Designing a minibinder against a DUF4625 domain-containing protein from Bacteroidota

The target is a DUF4625 domain-containing protein from Bacteroidota, and the sequence shown may be one domain of it.

Target sequence: MKNIVWLLVMVIGTLSSCSKMNDTQKPYLNDGDLYYAGAPYNVVVISKVNSVDIQFKKTADPNILKYVIYWNNRANSQDVTPSEDAIEKVTIPNLAKGNYSFELIAVDKSGNKSKVVYAAGIVN

Starting binder, 68 residues: SEAIRILQEIRLYFTRQRSEARDKLERLEKRPDISPEIRREIRRQLEMNKMRAQMDQKAIDAMFAAVQ

Predicted starting complex, target first:
Amino acid sequence: MKNIVWLLVMVIGTLSSCSKMNDTQKPYLNDGDLYYAGAPYNVVVISKVNSVDIQFKKTADPNILKYVIYWNNRANSQDVTPSEDAIEKVTIPNLAKGNYSFELIAVDKSGNKSKVVYAAGIVN
Amino acid sequence: SEAIRILQEIRLYFTRQRSEARDKLERLEKRPDISPEIRREIRRQLEMNKMRAQMDQKAIDAMFAAVQ
Repeated sequence: MKNIVWLLVMVIGTLSSCSKMNDTQKPYLNDGDLYYAGAPYNVVVISKVNSVDIQFKKTADPNILKYVIYWNNRANSQDVTPSEDAIEKVTIPNLAKGNYSFELIAVDKSGNKSKVVYAAGIVN
Repeated sequence: SEAIRILQEIRLYFTRQRSEARDKLERLEKRPDISPEIRREIRRQLEMNKMRAQMDQKAIDAMFAAVQ
């Protein structure tokens, strides 16, 4: 019983050593252990009154099921079904005047997510 | 305007910081070898991340209002 308590204290002490845990988890969280879907790129946010148009290039990944565009720190989202065009253009409607940050991801048919692509925009 | 561009870069920086922290925590939550106690702590950190993101948004919105 005392030995278990001392082991727990030692484990807690090693957890507070952030550099040691970060080194151990870096390879686990790298691309080698995780499969990422192909990310969209060349993202452009076009300002409009009470909306934005967002354009982006699709990757060549044939397994993409959809794209998701998030705003307001992921409180809001809009799904985008890929078209046949290499460049997707979508409208995010009903936005109050202001500044926004958008997060874009691709989701493939197996449920894998791309890395997040960030873009800023202004709604008039 | 240069002030607007700078504020957009600041907003993207904070958005990225919160999003990357959330994604890391969600990957840790999915590990099969974590204890229920650690899983509960991860969920608490996710809720704190959400609150911090809301505070970032309010601060950034105030800065944009001040320059417009």

Nothing here was measured at the bench: every structure, contact and outcome below is a computed prediction.

Q: The first candidate makes two replacements in the binder's first helix, R16->E and R22->N. R16 lies against the target's Y118. R22 forms a salt bridge with the target's E103, but also sits close to the target's R74, which carries the same charge. What happens when both arginines go?

A: The candidate scores far below the starting design, which stays the best design so far. E16 still touches Y118, while N22 has no lasting contact with the target. The binder's S19 also loses its hydrogen bonds to R74 and Y118. Because the two replacements come together, the loss can't be pinned on either.

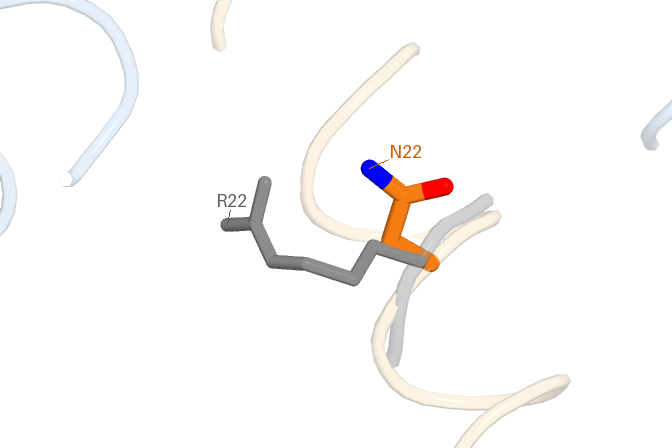
Close-up of R22->N, with the old side chain gray, the new one orange and the target's residues blue, though none is close enough to be drawn. Dashes in these pictures mark polar contacts in a single prediction; the discussion ignores those that don't recur across predictions.

Q: Next comes a single replacement in the second helix, D61->Y. D61 has no lasting contact with the target. Can a large aromatic ring find something to hold there?

A: It is far inferior by the score, and the starting design stands. The predicted pose is too uncertain to say what Y61 touches. Trading a small charged side chain for a bulky ring probably disturbs the design, but the contacts don't show how.

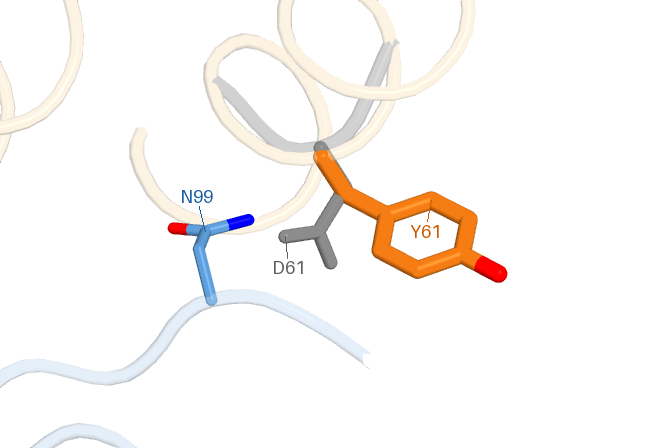
Close-up of D61->Y laid onto the earlier design's pose, with the target's N99 drawn.

Q: F14->Y, in the first helix, adds only a hydroxyl group to a ring. F14 makes no lasting contact with the target in this design. Is so small a change harmless?

A: No, the candidate comes out far behind in the prediction and is set aside. Its pose can't be trusted in detail, so no new contacts can be read from it. One inference is that position 14 tolerates a purely nonpolar ring better than one with a polar group.

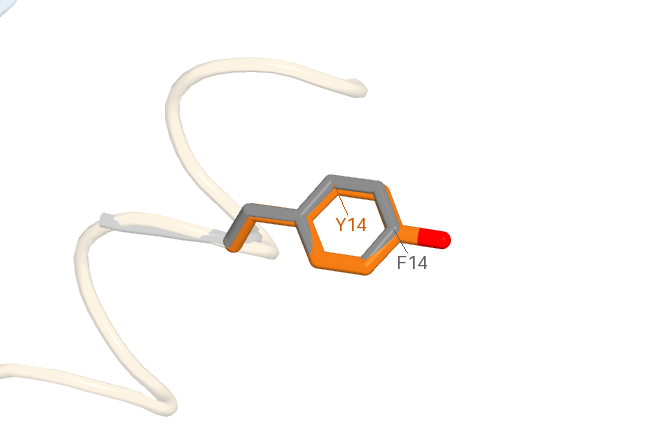
Close-up of F14->Y laid onto the earlier design's pose, with no target residue close enough to be drawn.

Q: Now Q8->R in the first helix is paired with D61->Q in the second. Q8 rests against the target's A120 and I122, and D61 still touches nothing steadily. How does the pair fare?

A: It scores far below the best design so far, which is kept. No reliable pose emerges for either new side chain. A charged arginine is a doubtful partner for alanine and isoleucine, but D61->Q changes at the same time, so the cause stays open.

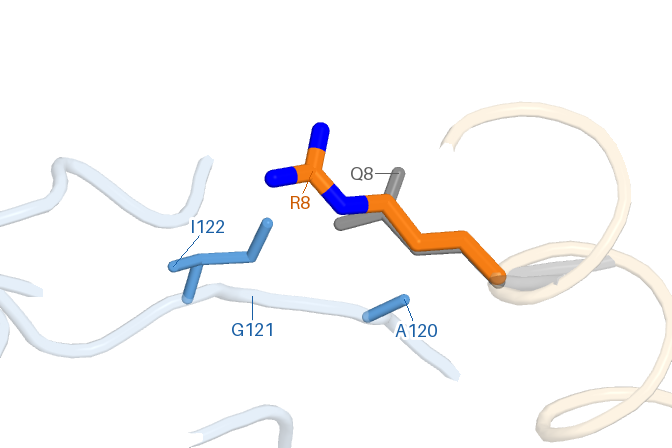
Close-up of Q8->R laid onto the earlier design's pose, with the target's A120, G121 and I122 drawn.

Q: T15->V swaps a polar side chain for a nonpolar one of similar size. T15, in the first helix, hydrogen-bonds to the target's S101 and also touches E103 and Y118. Does losing the hydrogen bond matter?

A: Hardly, by the score: the candidate is level with the starting design, and is not carried forward. V15 keeps its contacts with E103 and Y118 but loses S101, and the binder's R11 no longer rests on N99. The nonpolar contact with Y118 may offset the lost hydrogen bond.

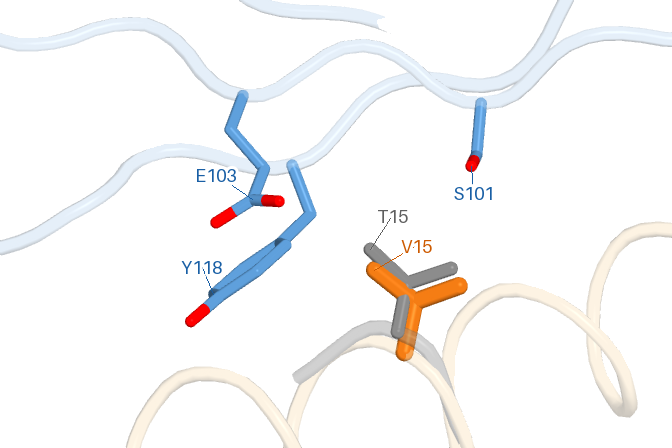
Close-up of T15->V, with the target's S101, E103 and Y118 drawn.

Q: Two replacements come together again, R31->E in the loop between the helices and Q57->R in the second helix. R31 lies on the target's Y28, and Q57 hydrogen-bonds to the target's N73. What follows from changing the charge at both places?

A: The candidate is far inferior by the score, and the starting design remains the best. The pose is too unsure to assign contacts to E31 or R57. One replacement reverses a charge and the other adds one, and nothing here separates their effects.

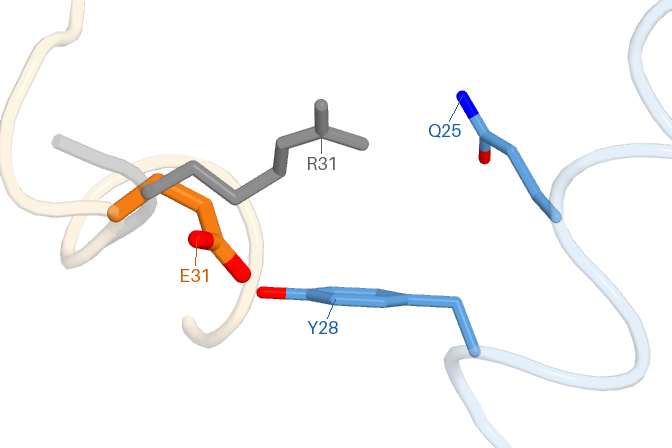
Close-up of R31->E laid onto the earlier design's pose, with the target's Q25 and Y28 drawn.

Q: K24->A trims a long side chain in the first helix down to a stub. K24 lies along the target's L29. Is that length needed?

A: It seems so, since the candidate scores below the best design so far and is dropped. A24 has only a marginal contact with L29. The likely reason is size: alanine is too short to cover the leucine as lysine does.

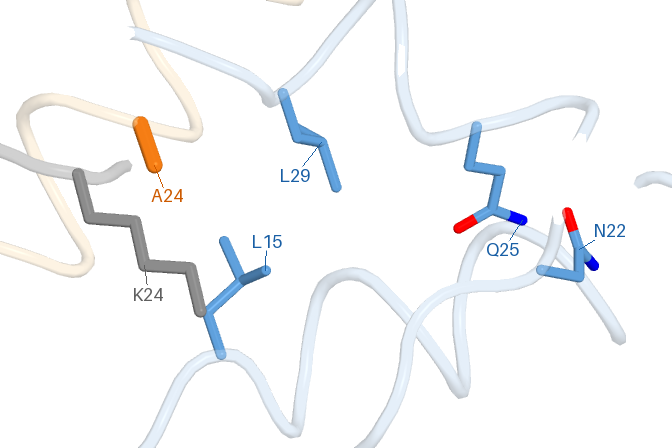
Close-up of K24->A, with the target's L15, N22, Q25 and L29 drawn.

Q: A59->I and F64->L both fall in the second helix. A59 has no lasting contact with the target, while F64 rests on the target's N99. Is this exchange of bulk worthwhile?

A: The candidate comes out ahead in the prediction and becomes the best design so far. I59 still touches nothing steadily, and L64 stays on N99. Elsewhere, Q8 gains a hydrogen bond to N99 and R11 one to S101, though Q8 loses its contact with A120. Those new polar contacts may help, but the two replacements share the credit.

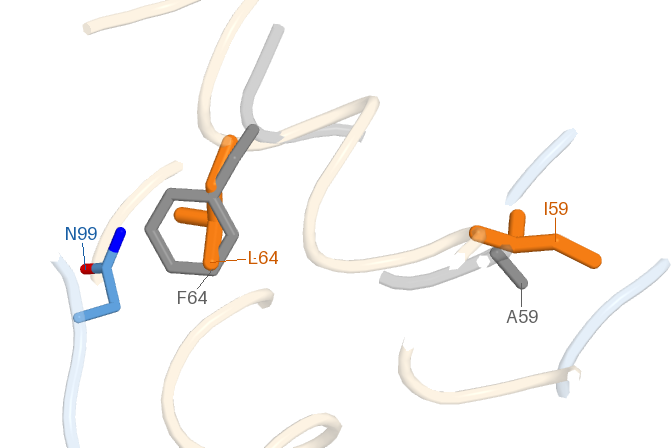
Close-up of F64->L and A59->I, with the target's N99 drawn.

Q: In this new best design, Q45 in the second helix lies on the target's M21 and hydrogen-bonds to its T24. What does Q45->R do?

A: It scores far below, so the design with I59 and L64 is kept. The binder settles in a different pose, where R45 hydrogen-bonds to the backbone of the target's K20 and rests on its L34. Bringing a positive charge near K20, itself positive, is probably unfavorable.

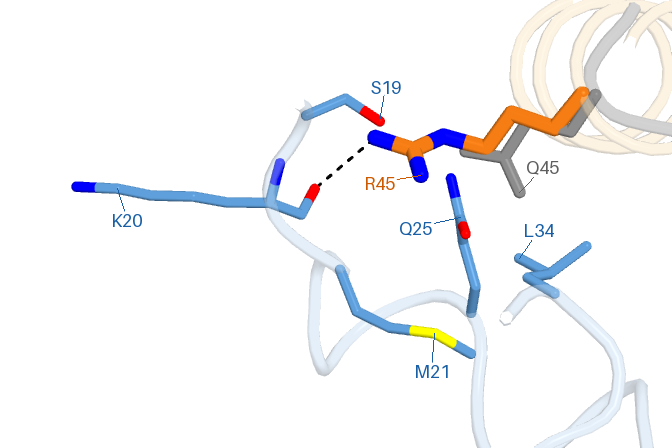
Close-up of Q45->R, with the target's S19, K20, M21, Q25 and L34 drawn.

Q: K24->F returns to the first helix, this time with Q68->M near the binder's end. K24 now hydrogen-bonds to the target's Q25 and covers L29, while Q68 hydrogen-bonds to N99. Can two nonpolar side chains do better?

A: They come out far behind in the prediction, and the best design is unchanged. F24 does rest on Q25 and L29, but M68 has no lasting contact, and the pose shifts. Neither new side chain can replace the hydrogen bond it removes, which is a plausible reason, though the two losses can't be weighed separately.

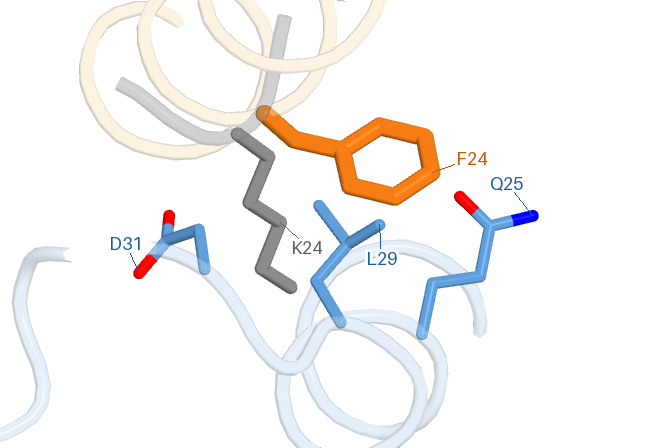
Close-up of K24->F, with the target's Q25, L29 and D31 drawn.

Q: R11->L and Y13->W are both in the first helix. R11 hydrogen-bonds to S101 and to the backbone of N99 on the target, and Y13 lies on the target's L15. Does the interface survive?

A: By the score it is a draw, and the best design so far is retained. The pose shifts: L11 touches N99, Y100 and S101, while W13 loses lasting contact. R22 gains a salt bridge with E103, but Q8 loses its hydrogen bond to N99. Gains and losses may simply balance.

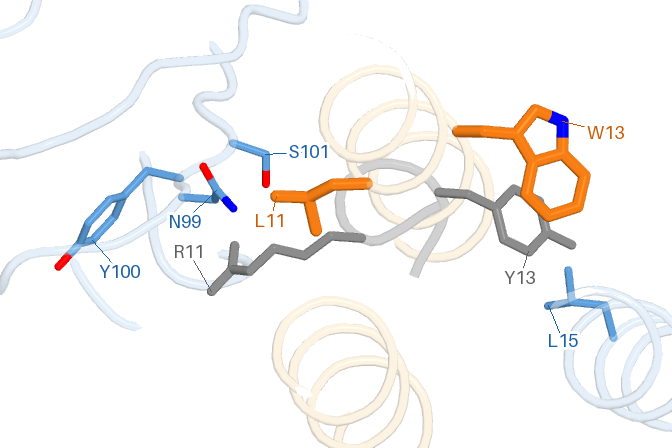
Close-up of R11->L and Y13->W, with the target's L15, N99, Y100 and S101 drawn.

Q: K24->E reverses the charge at position 24, and I34->V slightly shortens a loop residue. K24 has its hydrogen bond to Q25 and its contact with L29, and I34 rests on the target's Y28. Which way does the score move?

A: Sharply down: the candidate is far inferior by the score and is not kept. No dependable pose shows where E24 or V34 ends up. The charge reversal looks the more drastic change, but the pairing leaves that unproven.

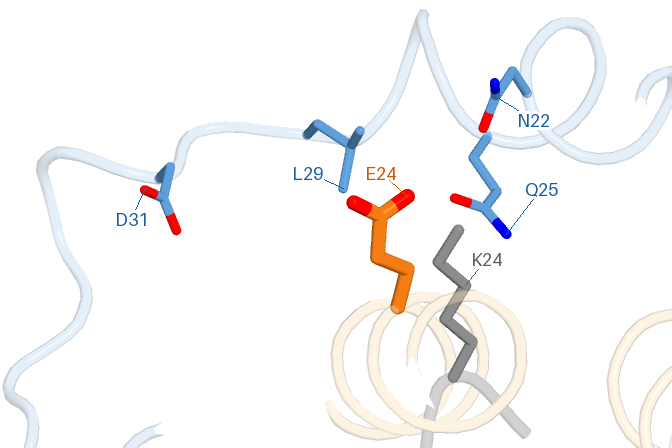
Close-up of K24->E, with the target's N22, Q25, L29 and D31 drawn.

Q: F14->Y is tried again, now on the improved design, where F14 rests on the target's L15. Does the new setting rescue it?

A: It doesn't; the candidate scores far below the best design so far. Y14 still touches L15, and T15 gains contact with Y118, but R11 loses its hydrogen bond to the backbone of N99. As before, the added polar group is the likely problem, here beside a nonpolar leucine.

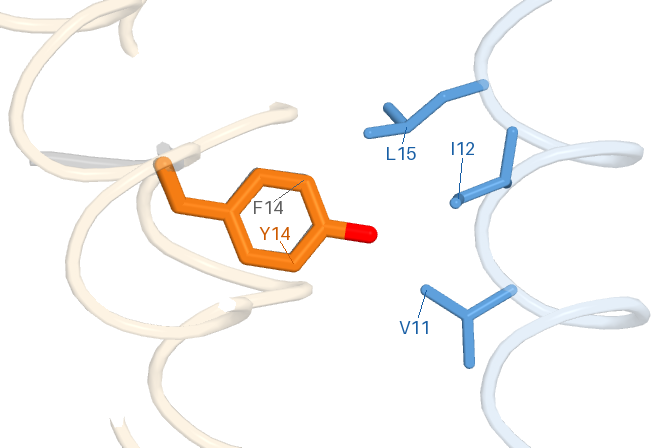
Close-up of F14->Y, with the target's V11, I12 and L15 drawn.

Q: R22->L removes a charge from the first helix. R22 now hydrogen-bonds to the backbone of the target's N73, yet remains close to the like-charged R74. Is the arginine worth keeping?

A: The prediction favors losing it: the candidate is superior by the score and becomes the best design so far. L22 has no lasting contact itself, but R18 takes up a hydrogen bond to the backbone of N73. R11 loses its contacts with N99, and S19 its hydrogen bond to R74. Relief from the repulsion with R74 is a likely reason.

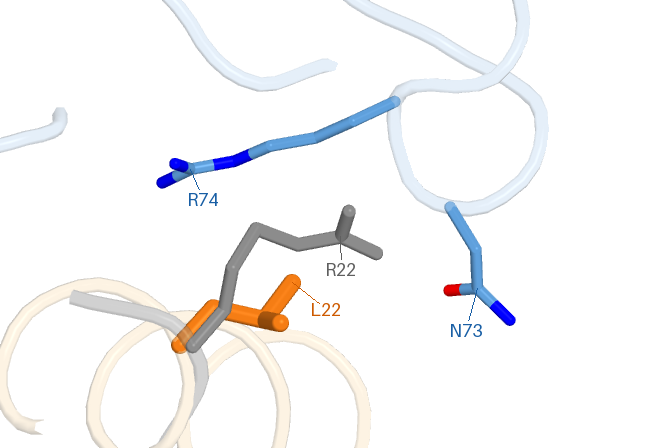
Close-up of R22->L, with the target's N73 and R74 drawn.

Q: R16->K keeps the positive charge in the first helix, while L46->I reshapes a nonpolar side chain in the second. R16 lies on Y118, and L46 only grazes the target's Q25 and L29. Are such mild replacements tolerated?

A: Not as a pair: the candidate comes out far behind in the prediction, and the design with L22 stays. K16 still touches Y118, but I46 touches nothing steadily. The pose shifts, and the binder's I42 loses its contacts with T24 and Y28. That lost nonpolar contact may contribute, whichever replacement causes it.

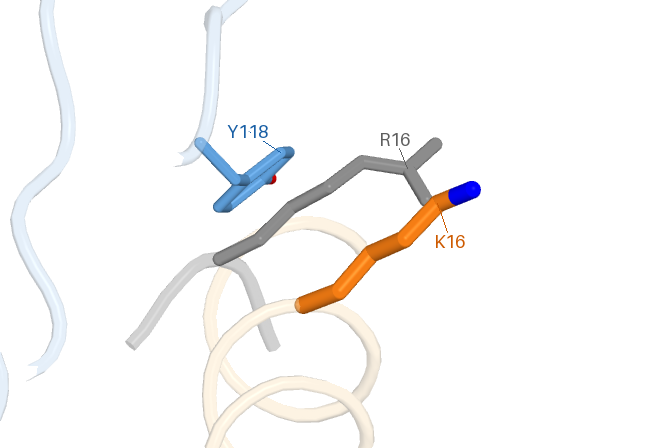
Close-up of R16->K, with the target's Y118 drawn.

Q: D61->Y also gets a second test, on the current best design. D61 still has no lasting contact with the target. Does the ring fit now?

A: Again it scores far below and is rejected. The pose is once more too uncertain to place Y61. The contacts give no explanation, but the same replacement has now failed in two settings.

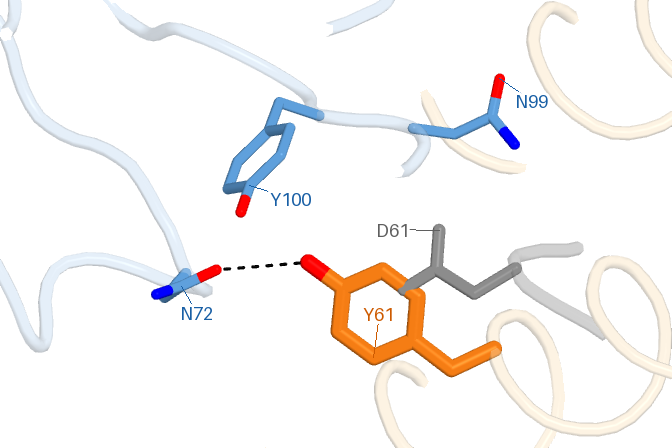
Close-up of D61->Y, with the target's N72, N99 and Y100 drawn.

Q: Q57->I puts a nonpolar side chain in the second helix where Q57 hydrogen-bonds to the target's N73. How costly is that?

A: The score barely moves, so the best design so far is kept. I57 only brushes N73, while F14 gains contact with L15. Isoleucine can't replace the side chain's hydrogen bond, but the nonpolar contact gained elsewhere may make up for it.

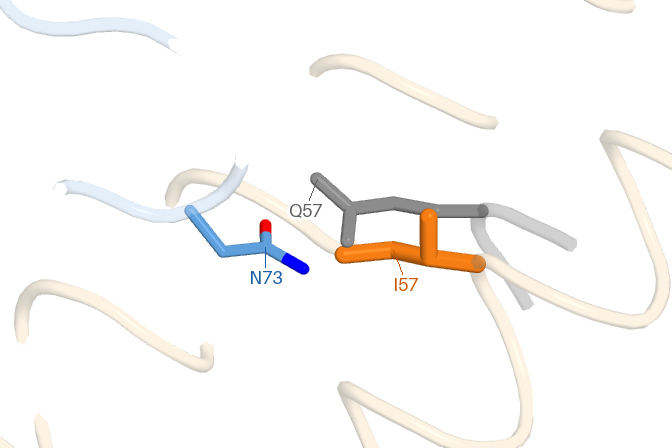
Close-up of Q57->I, with the target's N73 drawn.

Q: T15->V returns, joined by N49->Q in the second helix. T15 hydrogen-bonds to S101 and touches E103 and Y118, and N49 hydrogen-bonds to the target's N22. Do two lost hydrogen bonds sink the candidate?

A: On the contrary, it scores above the best design so far and replaces it. V15 keeps contact with S101, E103 and Y118, while Q49 has no lasting contact. Q8 regains A120, and F14 now rests on V11 and L15. These added nonpolar contacts are a plausible reason, but the gain belongs to the pair.

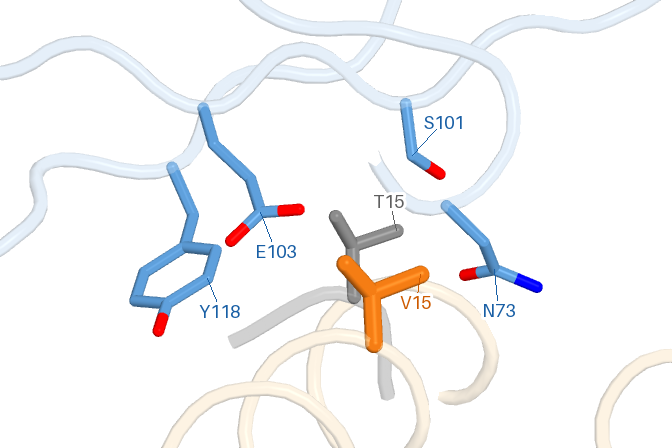
Close-up of T15->V, with the target's N73, S101, E103 and Y118 drawn.

That last candidate is the best design overall. It carries V15, L22, Q49, I59 and L64, is predicted to be far superior to the starting design, and has a confident predicted interface.

Final binder: SEAIRILQEIRLYFVRQRSEALDKLERLEKRPDISPEIRREIRRQLEMQKMRAQMDQKIIDAMLAAVQ

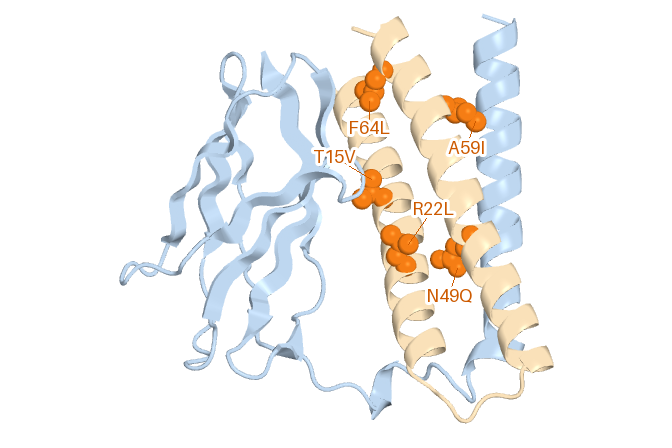
The whole final complex, with the target pale blue, the binder pale orange, and the side chains that differ from the start shown as orange spheres.

What does this target want from a binder? The predictions favor a first helix that is nonpolar where it meets nonpolar surface. L12 and V15 cover the target's S101 and Y118, and F14 meets V11 and L15. Position 14 should stay phenylalanine, since tyrosine alone fell far behind twice. Valine at 15 was level alone and ahead only alongside N49->Q.

Around the target's Y28, nonpolar I34, I38 and I42 carry the contact, helped by R31. Position 24 favors lysine, which is long enough to cover L29 and can hydrogen-bond to Q25. Alanine alone scored lower, and phenylalanine and glutamate fell further, each with a partner replacement.

Charges should meet their opposites, as D23 does with the target's R74, E26 with K113, and R27 with D31. Avoid a positive charge at 22, near R74, where leucine did better, and at 45, near K20, where glutamine is preferred. Keep D61 away from tyrosine, even though the contacts don't say why. Arginine at 16 looks worth keeping against Y118, but both of its replacements were tested in pairs, so that advice is tentative. Position 57 is more forgiving: glutamine can hydrogen-bond to N73, yet isoleucine scored level.